# Substitutions in a nanobody designed against a DUF3168 protein

The starting design was a 121-residue nanobody, modelled against a largely helical patch of a DUF3168 domain-containing protein from Actinomycetes. All structures here were predicted, and each effect came from comparing modelled interfaces, with nothing measured.

Target sequence: MRPPDIKQQLLAHLADILAVPAYSTRPDGPDAPVRFVRVTATGGDGRHSRVAYTVQLTIDSYAESTGRAARLAMDVDEAMHALPATPLPVTTPVTGTAPAESPDPDTTQARYTATYQLPTIIQ

Starting nanobody: QVQLVESGGGLVQAGGSLRLSCAASGFNLSKGFFRWYRQAPGKEREWVAAILGRFDRSYYADSVKGRFTISRDNAKNTVYLQMNSLKPEDTAVYYCNVVVQKSKSRYPDYWGQGTQVTVSA

A model of the two together, with the target as the first chain:
Amino acid sequence: MRPPDIKQQLLAHLADILAVPAYSTRPDGPDAPVRFVRVTATGGDGRHSRVAYTVQLTIDSYAESTGRAARLAMDVDEAMHALPATPLPVTTPVTGTAPAESPDPDTTQARYTATYQLPTIIQ
Amino acid sequence: QVQLVESGGGLVQAGGSLRLSCAASGFNLSKGFFRWYRQAPGKEREWVAAILGRFDRSYYADSVKGRFTISRDNAKNTVYLQMNSLKPEDTAVYYCNVVVQKSKSRYPDYWGQGTQVTVSA
């Protein structure tokens, strides 16, 4: 059995329940949305076993203003902590940082960022 | 203080229906992530269904899809599990569980006491 691609499953899940686009890389160009989430794998020295490991993901919430980005980030935070209640192979406890204002360093777009530790199961 | 009280269990013949209730207090139902679990004698506790409060999404274990429905009534602060087409294999103690946000980074969970469901042939 291969480890599940939790990042790809999470992108689809967040796009569905939050009704916003979700990306691995920040979209660019004239058609790029203003409001979206970005999911980046930022580590994971999970306990090595054939059936369990931990994935670290950073989630960036972009919106039209810092206030709107903060609200999107709070919706993301609730969704991330709800993952063990979903069919995704994520177990308790999900831990993470409080979402924090972090304007995009390249574009200055309004953005909030949080990091999460997801205990996962190899199925 | 968060409390969950299950009710609605009992004895039913195979093919019958039961509706379990999980009455919640001490938090706003729309902010909780509710789950139903069950545990048959000699078996590990297994997840059955979940409803994500404000996202209004429901999920089911494969063994109960199409037969069980989880729902909520915010006015009564109650979550339900409608169980149709019951089988003897569904016999178990059913537990309600909720994950509640206490702060931006704290999401503790809480359990009810359980309610017995027995399905006879």

Numbering runs sequentially along each chain and follows no antibody scheme. The nanobody's CDR2 lay across the target's helices at Asp16 to Leu18 and Asp75 to Ala82, reaching the adjoining loop at Thr86 and Pro87. CDR1 met the target's Glu78, Ala82 and Ala85, while CDR3 touched Met74, Asp77 and His81. Each mutant was made from, and compared with, the current lead, initially this design.

## 1. Phe55 to Leu, Lys104 to Ala

This mutant ranked worse than the start. Phe55 had nestled among the target's Ile17, Leu18, Glu78 and Ala79, and Lys104 had rested on its Met74. Both replacements were smaller and may have covered less surface, but the mutant could not be placed reliably, leaving its contacts unknown.

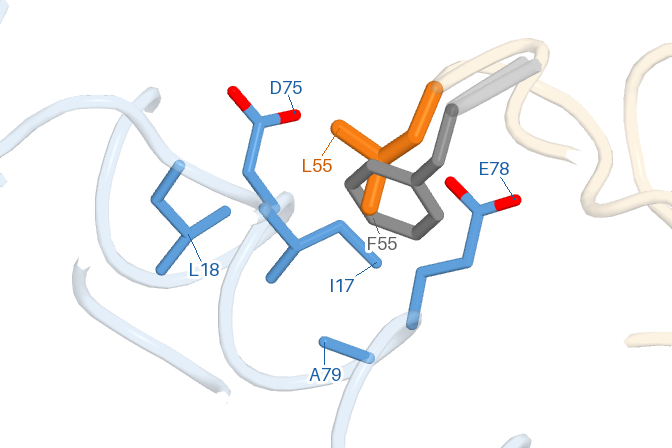
Phe55 to Leu near the target's Ile17, Leu18, Glu78 and Ala79, with the old side chain gray, the new one orange and target residues blue. These views use one predicted model apiece and draw its polar contacts as dashes; the text follows the consensus of the predictions, so the two can differ.

## 2. Phe33 to Ala, Arg57 to Ile

Computed binding went down. Phe33 had covered the target's Glu78 and Ala82, while Arg57 had touched its Ile17 and held Asp16 through a salt bridge and a backbone hydrogen bond. Alanine lacks the ring and isoleucine cannot make those polar links, so either could explain the loss. The mutant's placement was uncertain.

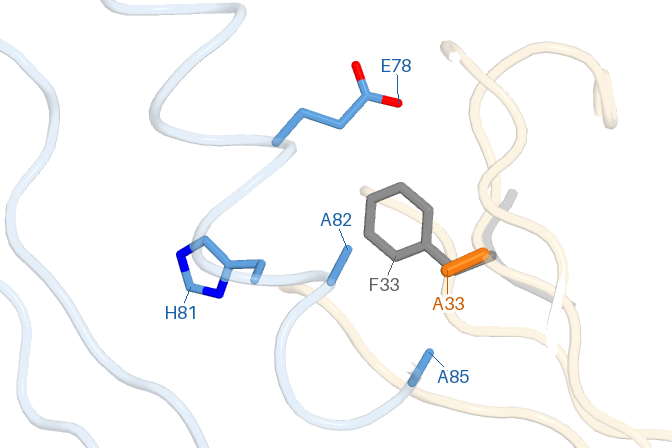
Phe33 to Ala, overlaid on the earlier pose, by the target's Glu78, His81 and Ala82.

## 3. Phe33 to Tyr, Ser105 to Tyr

The pair was predicted to bind more weakly. Tyr33 added a hydroxyl to the ring facing the target's Glu78 and Ala82, and Tyr105 put bulk where serine had only grazed its His81 and Gly96 to Ala98. Crowding was possible, though no dependable pose emerged to show it.

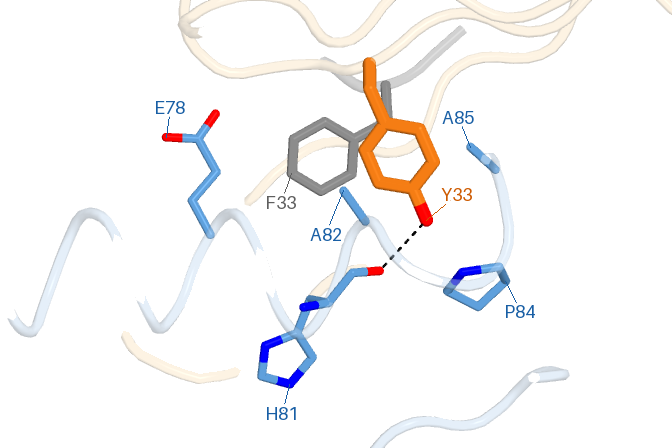
Phe33 to Tyr beside the target's Glu78, His81 and Ala82.

## 4. Leu52 to Ile, Tyr59 to Ala

These substitutions ranked worse, with no trustworthy pose. Leu52 had sat on the target's Ala82, and Tyr59 against its Thr86 and Pro87. Aromatic rings pack well on proline, so removing one may have been costly, as may moving the branch point at position 52.

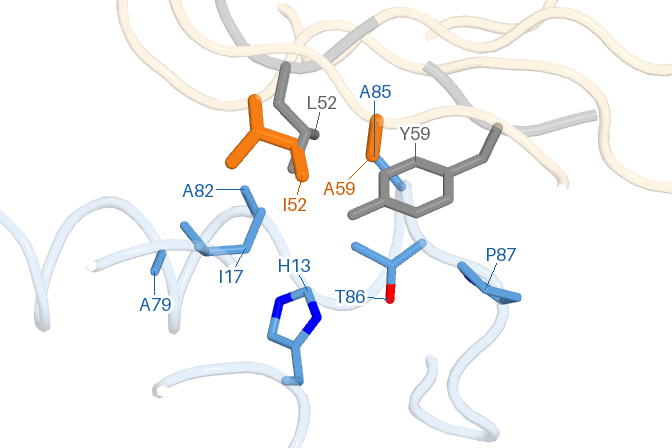
Leu52 to Ile and Tyr59 to Ala near the target's Ala82, Thr86 and Pro87.

## 5. Arg57 to Tyr, Tyr59 to Asn

Predicted binding weakened. Tyrosine could not reproduce Arg57's charge pairing with the target's Asp16, and asparagine offered little nonpolar surface for its Thr86 and Pro87. These were chemical inferences, since the mutant's position was unresolved.

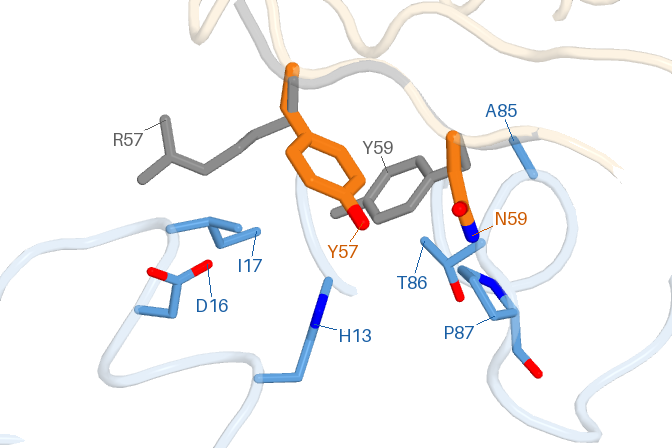
Arg57 to Tyr and Tyr59 to Asn, overlaid on the earlier pose, near the target's Asp16, Ile17, Thr86 and Pro87.

## 6. Tyr59 to Thr, Tyr107 to Gln

The mutant ranked below the start and had no reliable placement. Besides the ring on the target's Thr86 and Pro87, it gave up Tyr107, which had hydrogen-bonded to the target's Asp77 and leaned on His81. Glutamine can form hydrogen bonds but lacks a broad aromatic face, which may have mattered.

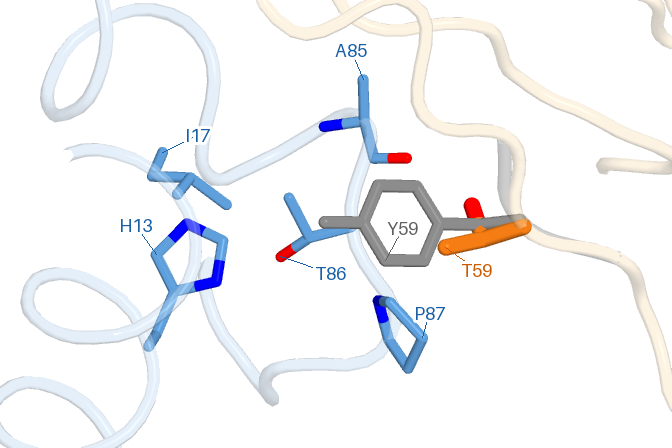
Tyr59 to Thr, overlaid on the earlier pose, beside the target's Thr86 and Pro87.

## 7. Phe33 to Leu, Arg35 to Lys

Computed binding fell. Leucine kept nonpolar character opposite the target's Glu78 and Ala82, and lysine kept the charge where Arg35 had met its Ala85. Side-chain shape may therefore have counted, although the pose was too uncertain to tell at which position.

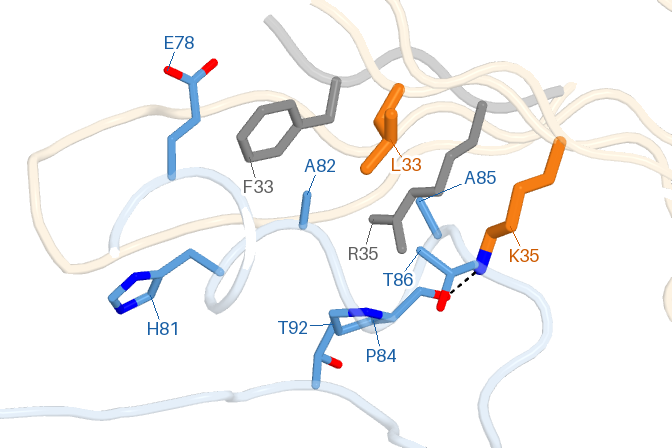
Phe33 to Leu and Arg35 to Lys near the target's Glu78, Ala82, Pro84 and Ala85.

## 8. Leu52 to Ile, Arg54 to Thr

This combination was predicted to bind more weakly. Arg54 had formed salt bridges with the target's Asp75 and Glu78, which short, neutral threonine cannot do. Ile52 also changed the shape facing the target's Ala82, and without a credible pose the effects could not be separated.

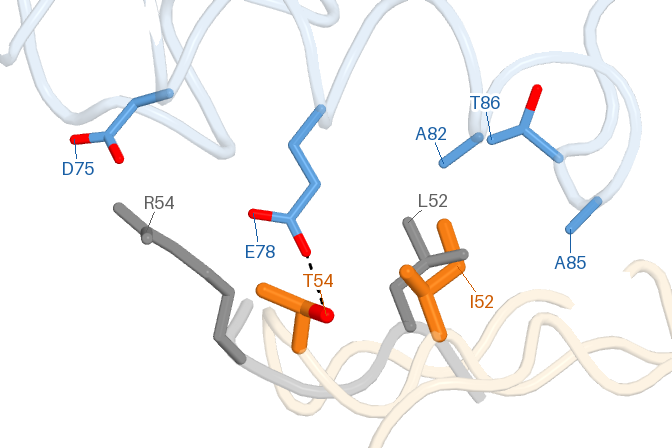
Leu52 to Ile and Arg54 to Thr by the target's Asp75, Glu78 and Ala82.

## 9. Leu52 to Trp, Ser105 to Ala

The ranking was worse. Tryptophan may have been too large for leucine's place on the target's Ala82, while Ala105 removed a hydroxyl from a residue with only marginal contact. The modelling did not settle on a binding position.

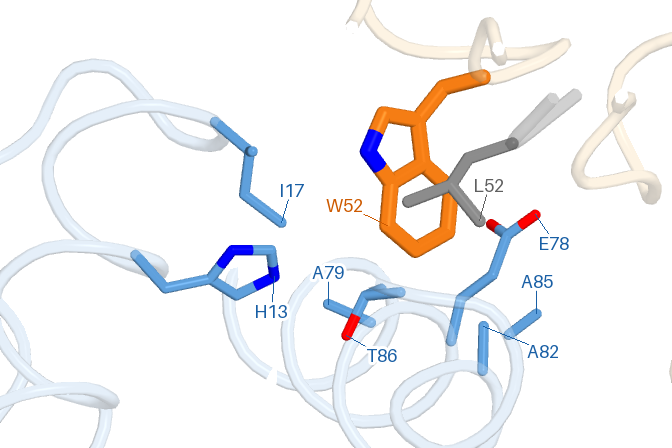
Leu52 to Trp near the target's Ile17, Ala79 and Ala82.

## 10. Phe55 to Tyr, Arg57 to Tyr

Computed binding dropped, and the pose was again doubtful. Tyr55 brought a hydroxyl to a ring that had faced the target's nonpolar Ile17, Leu18 and Ala79, while Tyr57 removed the charge opposite its Asp16. Either may have hurt. The start remained the current lead.

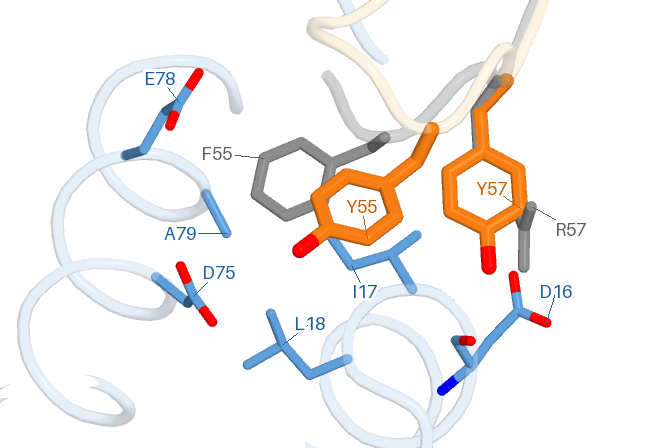
Phe55 to Tyr and Arg57 to Tyr, overlaid on the earlier pose, by the target's Asp16, Ile17, Leu18 and Ala79.

## 11. Arg54 to Lys, Val99 to Ile

This mutant was predicted to bind far more tightly and became the current lead. Lys54 preserved arginine's salt bridges with the target's Asp75 and Glu78, along with the packing on Glu78. Val99 had made no consistent contact, whereas the longer isoleucine reached the target's Pro84. The nanobody's Arg35 also gained a hydrogen bond to the Pro84 backbone. A closer fit to this loop was a plausible explanation, but neither substitution was tested alone.

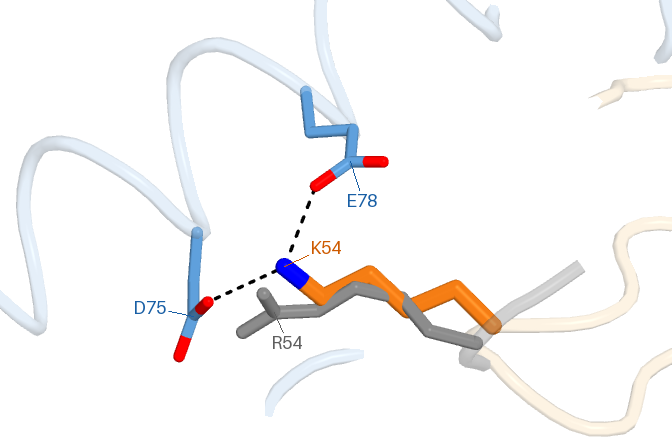
Arg54 to Lys beside the target's Asp75 and Glu78.

## 12. Lys104 to Gly, Tyr107 to Trp

The pair ranked better, and both substitutions were carried forward. In the current lead, Lys104 had only brushed the target's Asp77, and glycine made no lasting contact. Trp107 lost tyrosine's hydrogen bond to Asp77 but spread across the target's Glu78 as well as His81. The nanobody's Ile99 additionally reached the target's Thr92. Broader packing may have outweighed the lost bond, though glycine could also have helped by relaxing the loop.

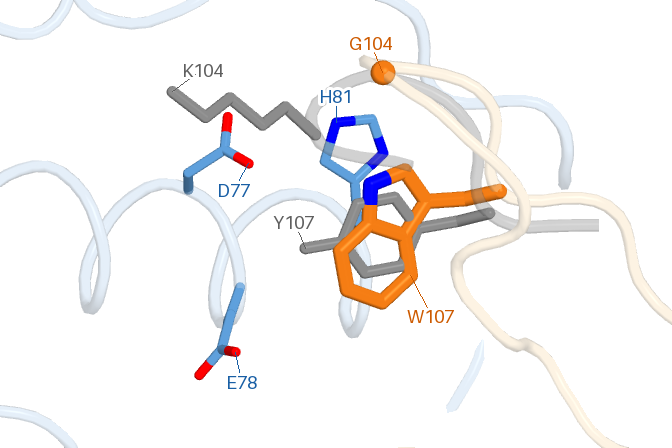
Lys104 to Gly and Tyr107 to Trp near the target's Asp77, Glu78 and His81.

## 13. Gln101 to Lys, Pro108 to Gly

Computed binding went down sharply. Neither position touched the target consistently, before or after. Elsewhere, the nanobody's Phe33 lost a contact it had by then with the target's His81, and Ile99 lost Thr92. The effect was presumably indirect, perhaps because replacing rigid proline with flexible glycine loosened CDR3, though Lys101 could have contributed.

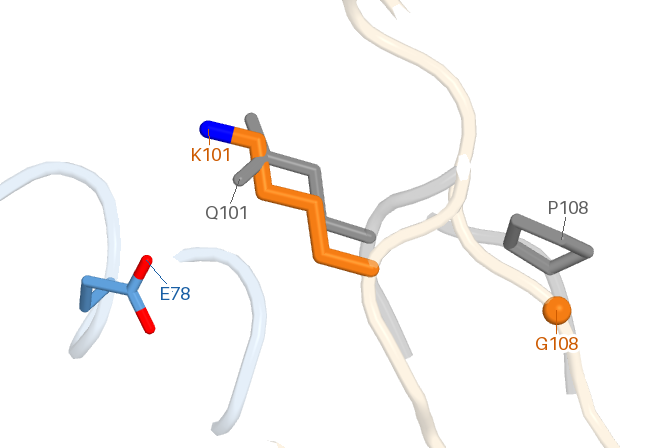
Gln101 to Lys and Pro108 to Gly, with the target's Glu78.

## 14. Arg35 to Thr, Trp107 to Leu

This mutant ranked far worse. Arg35 had hydrogen-bonded to the backbone of the target's Pro84 and packed on Ala85, but threonine only skimmed Ala85. Leu107 kept the target's His81 and lost Glu78. New contacts appeared from the nanobody's Trp47, Gln101 and Arg106 to the target's Pro87, Glu78 and Pro93, respectively. They apparently did not compensate for the shortened side chains.

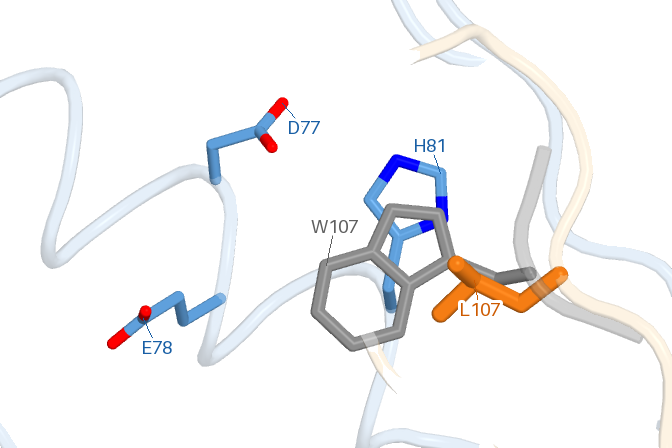
Trp107 to Leu near the target's Asp77, Glu78 and His81.

## 15. Lys54 to Gly, Tyr59 to Ile

Predicted binding was much weaker, and the mutant could not be positioned with confidence. Glycine removed the side chain that had paired with the target's Asp75 and Glu78. Isoleucine was nonpolar but offered no flat ring for its Thr86 and Pro87. Both losses may have contributed.

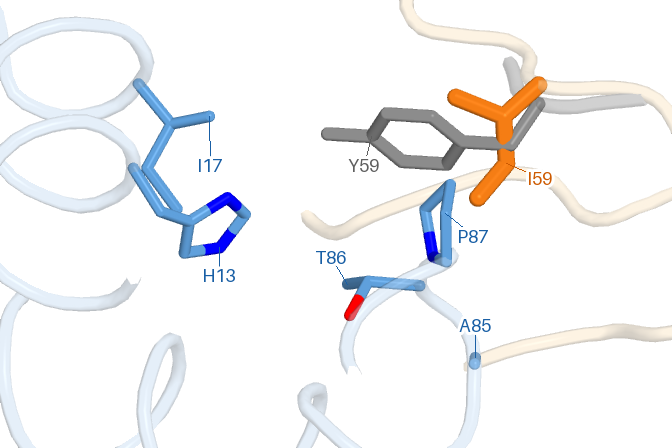
Tyr59 to Ile, overlaid on the earlier pose, by the target's Thr86 and Pro87.

## 16. Leu29 to Ile, Lys102 to Asp

The mutant ranked better and became the current lead. Neither position, in CDR1 and CDR3 respectively, made a persistent target contact before or after, and the nanobody's Trp107 actually lost its packing on the target's Glu78. The contacts did not explain this gain.

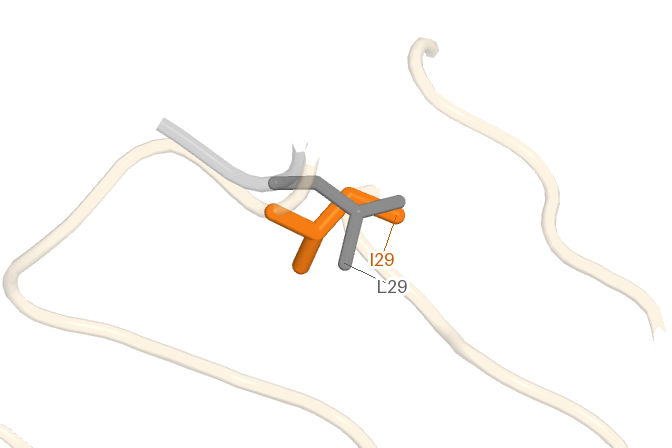
Leu29 to Ile, with no target residue close enough to be drawn.

## What the predictions favored

The best design came from mutant 16. It ranked far better than the start, had a confidently predicted interface, and carried Ile29, Lys54, Ile99, Asp102, Gly104 and Trp107.

Final nanobody: QVQLVESGGGLVQAGGSLRLSCAASGFNISKGFFRWYRQAPGKEREWVAAILGKFDRSYYADSVKGRFTISRDNAKNTVYLQMNSLKPEDTAVYYCNVIVQDSGSRWPDYWGQGTQVTVSA

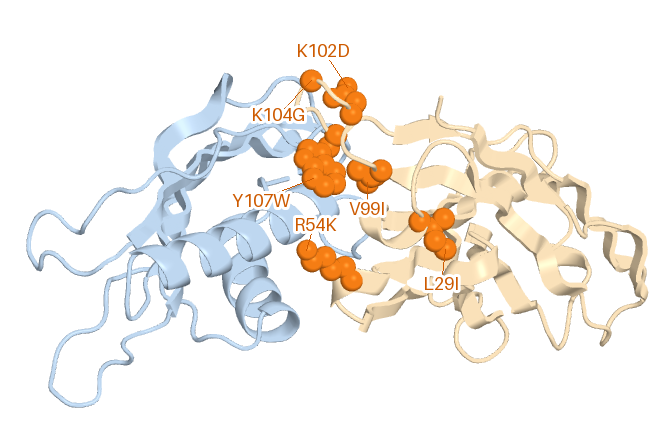
The final complex, with the target pale blue, the nanobody pale orange and side chains that differ from the start as orange spheres.

Because substitutions came in pairs, these preferences remain inferences. On the target's helices, the predictions favored nonpolar packing flanked by positive charge. The nanobody's Phe33 covered Glu78, His81 and Ala82, its Leu52 sat on Ala82, and its Phe55 lay among Ile17, Leu18, Glu78 and Ala79. Its Arg57 paired with the target's Asp16, and Lys54 with Glu78, although the salt bridge to Asp75 was absent from the final model. A large aromatic at nanobody position 107 suited the target's His81.

Along the target's loop, the predictions favored Arg35 reaching the Pro84 backbone, Ala50 against Ala85, and the Tyr59 ring on Thr86 and Pro87. The nanobody's Ile99 spanned Pro84 and Thr92, with its Asp109 also touching Thr92.

The predictions argued against neutral residues at nanobody positions 54 and 57, shorter ones at 35, and nonaromatic ones at 59 and 107. They also favored leaving Phe33, Leu52 and Phe55 alone, since even mutants with conservative changes there ranked worse, and treating Gln101 and Pro108 cautiously despite their lack of consistent target contact.